Scientist: The site on this Amycolatopsis phage tail assembly protein mixes charged and greasy side chains on helices with a loop that offers backbone polar groups. How does an antibody Fv cover such a surface without burying polar groups unpaired?

The target sequence is MAAVAEHPVLRTEYPFALPRGYVDEQGKLHRDGLLRLATAKDELVAQAEPLVRQNPAYLSVYLIMQTVTRLGALPGVDRFVVEHLFASDLAFLQDLYRRVNQQGHTEAEVACPECGHQFLVDVAGAAPS

The starting design is VH: QVQLLESGAELARPGASVKLSCKASGYTFTRSDMQWVRQRPGQGLEWIGAIDPESGDTRYSQKFKGKATLTADTSSSTASMQLSSLASEDSAVYYCARVQQFKMYWGQGTSVTVSS VL: DIQMTQSPSSLSASLGGKVTITCKANQDIFNKLAWYQHKPGKGPRLLIYYASRLESGISSRFSGSGSGRDYSFSISNLEPEDAATYYCLQLQLLSGTFGGGTKLEIK

The two are predicted to dock like this:
Amino acid sequence: MAAVAEHPVLRTEYPFALPRGYVDEQGKLHRDGLLRLATAKDELVAQAEPLVRQNPAYLSVYLIMQTVTRLGALPGVDRFVVEHLFASDLAFLQDLYRRVNQQGHTEAEVACPECGHQFLVDVAGAAPS
Amino acid sequence: QVQLLESGAELARPGASVKLSCKASGYTFTRSDMQWVRQRPGQGLEWIGAIDPESGDTRYSQKFKGKATLTADTSSSTASMQLSSLASEDSAVYYCARVQQFKMYWGQGTSVTVSS
Amino acid sequence: DIQMTQSPSSLSASLGGKVTITCKANQDIFNKLAWYQHKPGKGPRLLIYYASRLESGISSRFSGSGSGRDYSFSISNLEPEDAATYYCLQLQLLSGTFGGGTKLEIK
């Protein structure tokens, strides 16, 4: 029986760290989390919500709350948690959602502003994989 | 500490209306939805509906559309449920419950008795 | 509306045994499901939330599992105080549905 090779690109969840973090009602900071891949069903369910149909801007909020499976020690990420993120953290998650679901990775090519050298960084803020 | 203080017991005649209140403390009222549940004697738990206290958006179980009306007053941190056209089958204990991150925190319940 | 079908409606089991209760939703609820214990004269007590997470202070004899539309709840090493009615509850934004309940009797 041949050994089965590990699937290094078979990933359904992606770790991240929020730039600023979510502060809960007890004042505790939550920064580290997991984002899962979205499915067509996630999109269909979110599109059917009355709040989303009345205000299309809520589609992103709904998809983020459905796909963020962990954020710090929170019991879960509901709509109220997403609505109370710092604006930069929300923008970060929107960008991460797009990258994960369109590209399958969280890396971006950047250039050193001093010398122009190009290298890869992980924009999710988690430790390099 | 989260606390939900529900209004006192109600005795009503058939066809009347009652308004139950639920005063919240220990958390930011507009950062959780408020839900309502009832239990008739000898029966299971029935979900009635929910309100988003900030927007006023509501959703009702089909059974309770037209029966229950949910409101919230953010200045007093109070959610309310009006039950209309009361009948004997509406005699039950009615609970408010705050839902945060898929956990439900319950009030003590309000008994409503409808008798002719 | 989301419908929750809970089975069985009643159950009798012996001390030290194990029981399993199931809930099936008519659509995916993305693990947004909780299990409650309800005894006469007391308010419901949260046991399991987010399908499988044990609430603080609750015995590890209680467990939950499942995903999608199919969810299970188990009690191992049954004790006399486990006699109660158990409910699943699905929760989404402004949407909730209880299962029909399962009355557990300990022989």

Colleague: Every structure and binding outcome we discuss is computed, and none is measured. Numbering runs sequentially along each chain. Binder residues carry VH or VL, and all others belong to the target.

Scientist: The first trial combines VH R31→G and VL R53→I. VH R31 hydrogen-bonds to Y22 and rests against H84, while VL R53 hydrogen-bonds to the P75 backbone. What happens?

Colleague: The pair is expected to reduce affinity greatly. No reliable binding pose emerges, so new contacts are unknown. Neither new side chain can form hydrogen bonds, which may matter, but either replacement could be responsible.

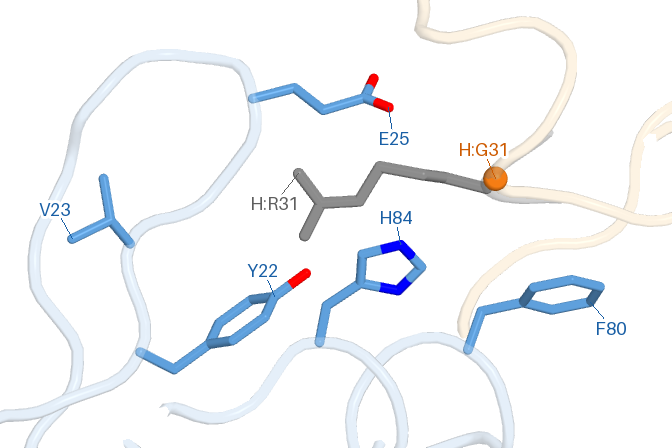
VH R31→G, laid onto the earlier pose near Y22 and H84, with the old side chain gray, the new residue orange and target residues blue. The close-ups each come from a single predicted structure, whose polar contacts are dashed; the discussion ignores those that don't recur across predictions.

Scientist: What about VH S55→L with VL F30→Y? The serine has no steady contact, and the phenylalanine lies against V45.

Colleague: These are expected to enhance affinity greatly, giving the best design so far. VH L55 grazes L51, Y58, R79 and E83, VL Y30 lies against R36, and VH D57 gains a salt bridge to R79. Added nonpolar cover and charge pairing plausibly help, though the replacements' shares are inseparable.

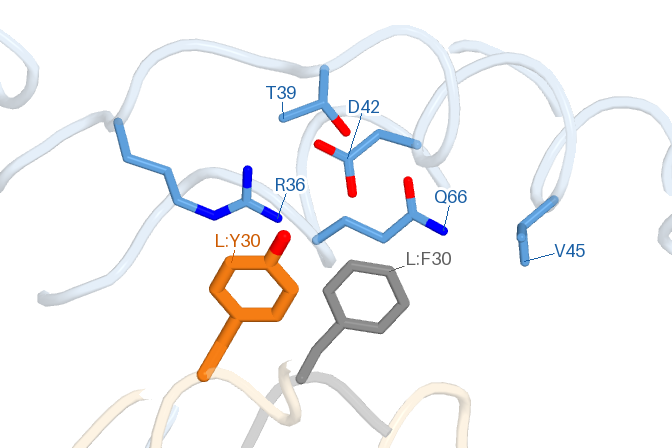
VL F30→Y, with R36, D42 and V45.

Scientist: Next come VH R31→L and VH D57→E. Here the arginine hydrogen-bonds to and presses on H84, and the aspartate pairs with R79.

Colleague: That is expected to reduce affinity. VH L31 still meets H84, without the hydrogen bond, and VH E57 only brushes R79. Glutamate keeps the charge, but its extra length may spoil the salt bridge's geometry.

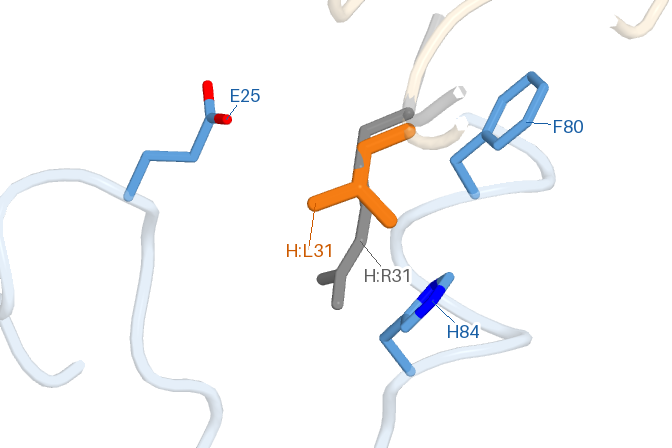
VH R31→L, with E25, F80 and H84.

Scientist: And VH Q101→H with VH F102→Y? The glutamine contacts P75, G76 and V81, and its backbone hydrogen-bonds to D78. The phenylalanine covers G76, V77 and D78.

Colleague: This trial is expected to enhance affinity, and both replacements are kept. VH H101 touches L74, P75 and G76, retains the D78 bond and adds one to the G76 backbone. VH Y102 covers the same stretch as before and hydrogen-bonds to the V77 backbone. Polar rings probably suit this loop because they can both cover it and satisfy its backbone.

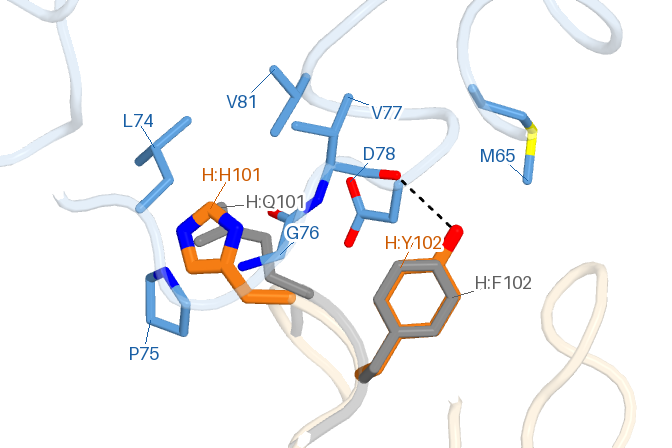
VH Q101→H and VH F102→Y, along the loop from L74 to D78.

Scientist: Now take VH D33→F and VH H101→V. The aspartate sits against F80, and the histidine makes those loop contacts and bonds to G76 and D78.

Colleague: Together they are expected to reduce affinity sharply. VH F33 still meets F80. VH V101 touches G76 and D78 but makes neither hydrogen bond, and VH Y102 loses G76 and V77. A loosened grip on the loop is a likely cause, though the phenylalanine's bulk may contribute.

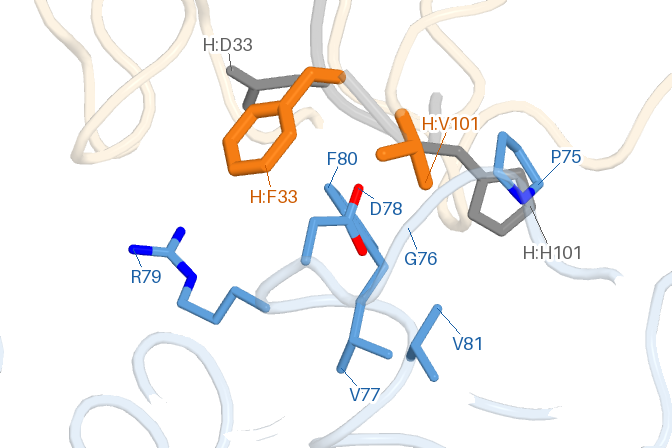
VH H101→V and VH D33→F, with the stretch from P75 to V81.

Scientist: How do VL Y49→F and VL Y50→H fare? The first tyrosine, a framework residue, rests on P75, and the second on G76.

Colleague: Affinity is expected to stay about the same, so neither is adopted. VL F49 keeps P75, suggesting that its hydroxyl is dispensable, while VL H50 only skims T69 and P75. VL R53 loses its backbone bond to P75, perhaps offset by VL L93 and VL L94 reaching M65.

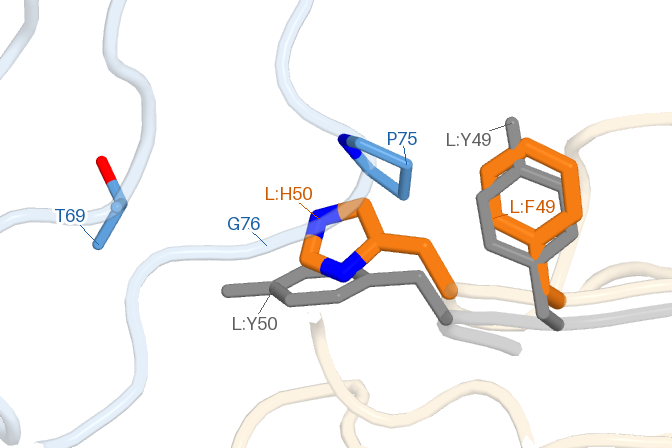
VL Y50→H and VL Y49→F, with T69, P75 and G76.

Scientist: Consider VH P53→F with VH Y102→H. The proline contacts F80, and the tyrosine spans G76 to D78, bonding to the V77 backbone.

Colleague: This combination is expected to reduce affinity greatly. VH F53 finds no steady partner, VH D33 and VH D52 lose F80, and VH H102 keeps G76 and D78 but loses V77. Proline may shape the binder loop around F80, and histidine may be too short to reach V77.

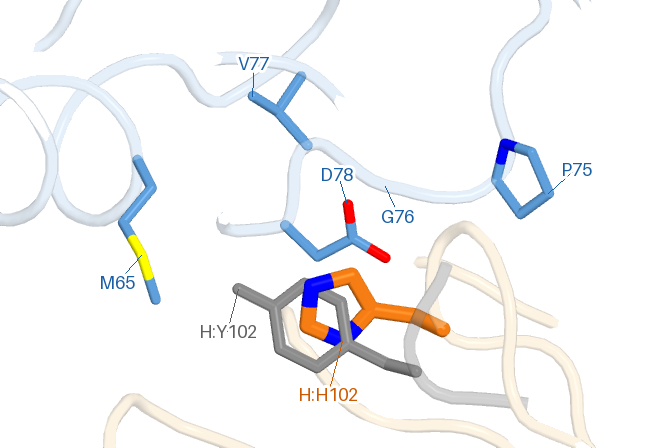
VH Y102→H, with G76, V77 and D78.

Scientist: What of VH S32→V and VL Y49→L? The serine hardly reaches F80, and the tyrosine lies on P75.

Colleague: They are expected to reduce affinity substantially. Both new residues keep those contacts, but VH R98 loses its salt bridge to E25. The local contacts explain little. Valine might crowd its surroundings, or leucine might fit proline less well than a flat ring does.

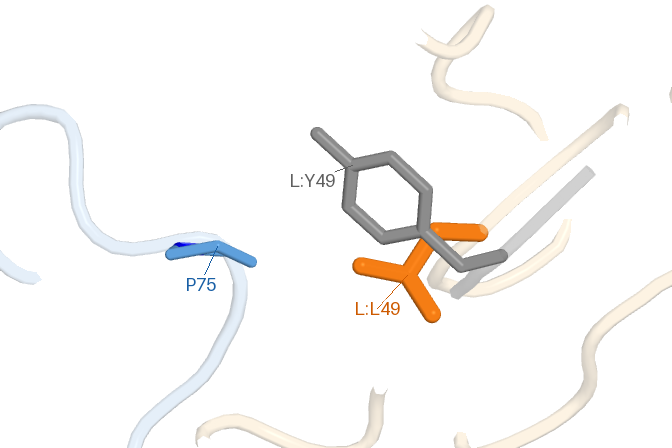
VL Y49→L, beside P75.

Scientist: Then there are VL Q27→Y and VL Y30→N. The glutamine grazes K41, and the tyrosine leans on R36.

Colleague: Little change in affinity is expected, and the best design so far stands. VL Y27 settles against K41 and V45, while VL N30 hydrogen-bonds to R36. These new contacts may simply compensate for the lost ring.

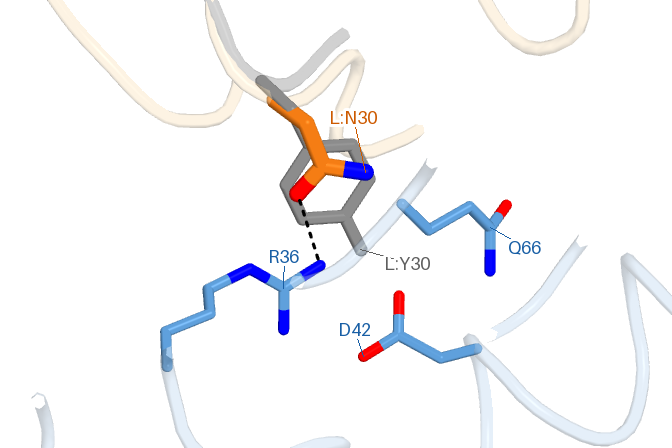
VL Y30→N, with R36, D42 and Q66.

Scientist: Suppose we take VH R31→K and VH Y102→L. The arginine bonds to Y22 and touches H84, and the tyrosine holds G76 through D78.

Colleague: That pairing is expected to reduce affinity. VH K31 lies against F80 instead, and VH L102 retains only G76. Leucine lacks tyrosine's reach and hydroxyl, which may weaken the hold on the loop, although the lysine could share responsibility.

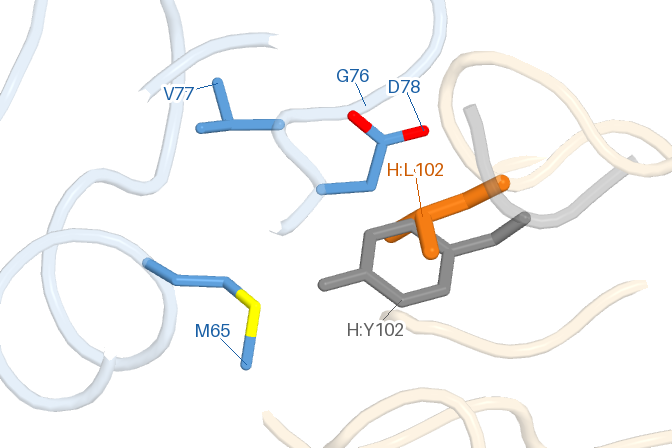
VH Y102→L, with G76, V77 and D78.

Scientist: How about VH K103→G and VL Q92→L? The lysine contacts P75, and the glutamine hydrogen-bonds to Q66.

Colleague: These are expected to reduce affinity severely, and the prediction settles on no trustworthy pose. Glycine removes a side chain and may loosen CDR-H3, while leucine cannot supply the hydrogen bond. Either could explain it.

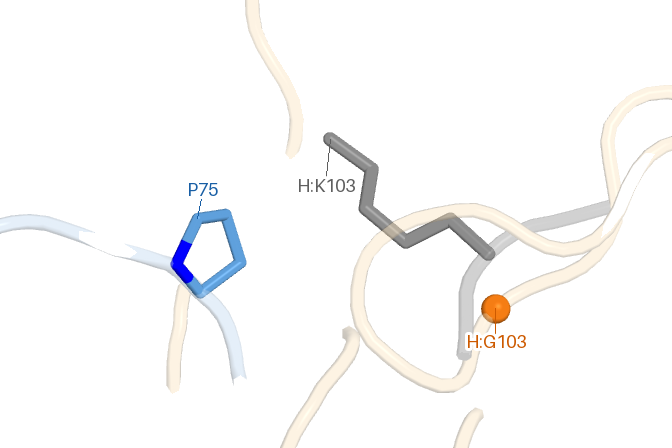
VH K103→G, beside P75.

Scientist: Another trial joins VL Q27→D and VL Y50→H. The glutamine skims K41, and the tyrosine rests on G76.

Colleague: The pair is expected to enhance affinity and becomes the best design so far. VL D27 forms a salt bridge with K41, as does its neighbour VL D28, while VL H50 just brushes P75. The histidine also appeared in an earlier neutral pair, so charge pairing is the likelier cause, though it is not isolated.

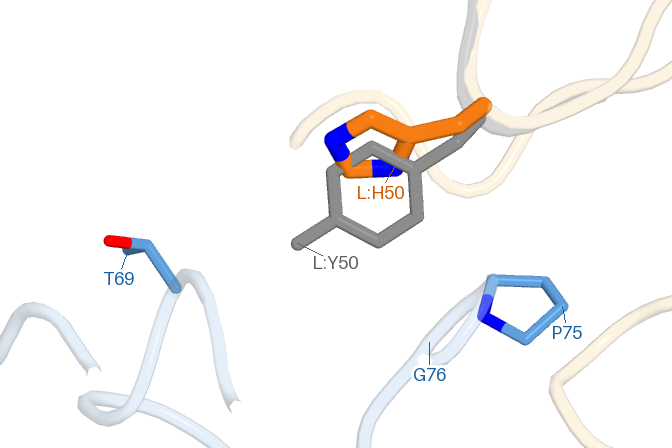
VL Y50→H, with T69, P75 and G76.

Scientist: What happens with VH S32→Y and VL R53→F? The serine lightly touches F80, and the arginine now only grazes L74 and P75.

Colleague: They are expected to reduce affinity greatly. VH Y32 hydrogen-bonds to E25, and VL F53 has no steady contact. The pose shifts, with VH R31 losing Y22 and H84 and VH D33 losing F80. As with valine, extra bulk at VH position 32 may be disruptive, but losing the arginine could also matter.

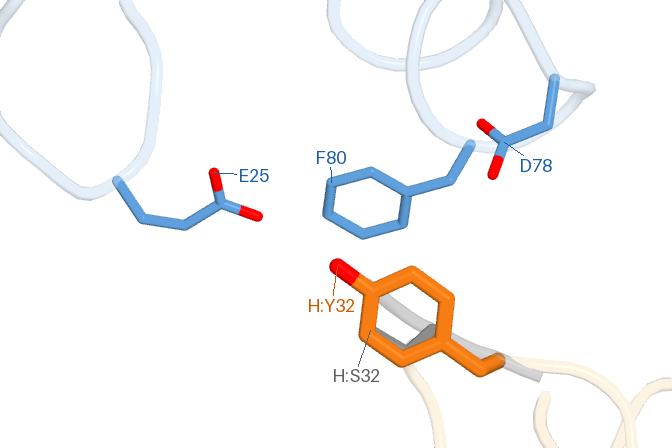
VH S32→Y, with E25, D78 and F80.

Scientist: And VH R31→F with VH H101→Q? The arginine engages Y22 and H84, while the histidine touches P75 and G76 and bonds to G76 and D78.

Colleague: Affinity is expected to remain similar, so neither is kept. VH F31 lies against E25 and F80. VH Q101 contacts P75, G76 and V81, keeping its backbone bond to D78. New packing may balance the lost hydrogen bonds, so neither old residue appears indispensable.

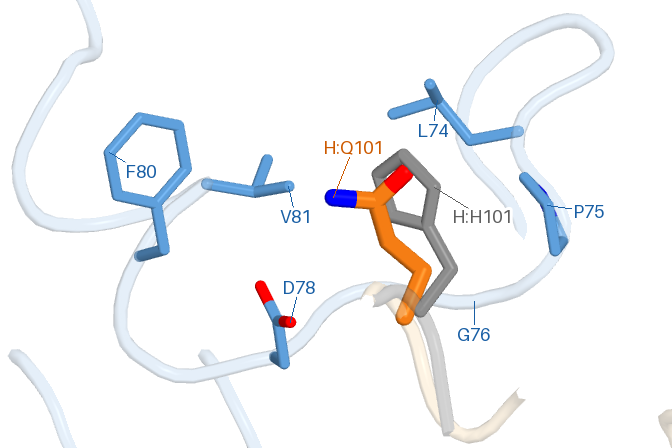
VH H101→Q, with P75, G76, D78 and V81.

Scientist: Which design is best overall?

Colleague: It carries VH S55→L, VH Q101→H, VH F102→Y, VL Q27→D, VL F30→Y and VL Y50→H. Its modelled interface is confident, and these replacements are expected to enhance affinity greatly over the start.

Its sequence is VH: QVQLLESGAELARPGASVKLSCKASGYTFTRSDMQWVRQRPGQGLEWIGAIDPELGDTRYSQKFKGKATLTADTSSSTASMQLSSLASEDSAVYYCARVQHYKMYWGQGTSVTVSS VL: DIQMTQSPSSLSASLGGKVTITCKANDDIYNKLAWYQHKPGKGPRLLIYHASRLESGISSRFSGSGSGRDYSFSISNLEPEDAATYYCLQLQLLSGTFGGGTKLEIK

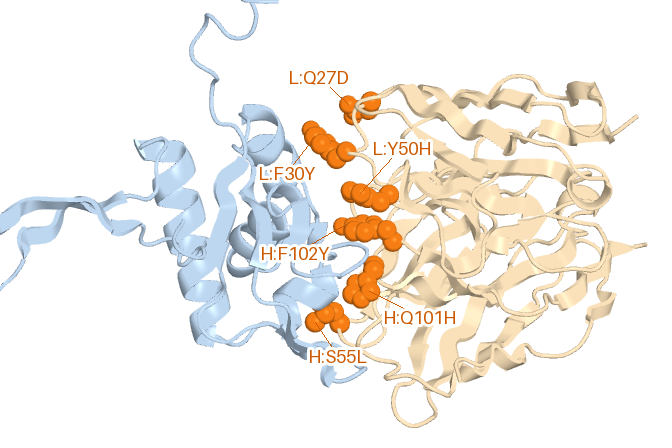
The final complex, with the target pale blue, the binder pale orange and side chains that differ from the start as orange spheres.

Scientist: So what does this target want from a binder?

Colleague: The predictions favor polar side chains that cover the P75 to D78 loop and bond to its backbone: tyrosine at VH 102 and histidine, or perhaps glutamine, at VH 101. An aromatic at VL 49 and VH K103 flank P75. Around the loop, they favor VH D52 and VH D57 against R79, VL D27 and VL D28 against K41, VH R98 against E25, and VH L55 against L51 and Y58. VH position 31 seems to suit arginine or possibly phenylalanine.

They disfavor aliphatic residues at VH 101 or VH 102, bulk at VH 32, hydrophobic residues at VL 53, and disturbing VH D33, VH P53, VH K103 or VL Q92. All replacements come in pairs, so advice on any single position remains an inference.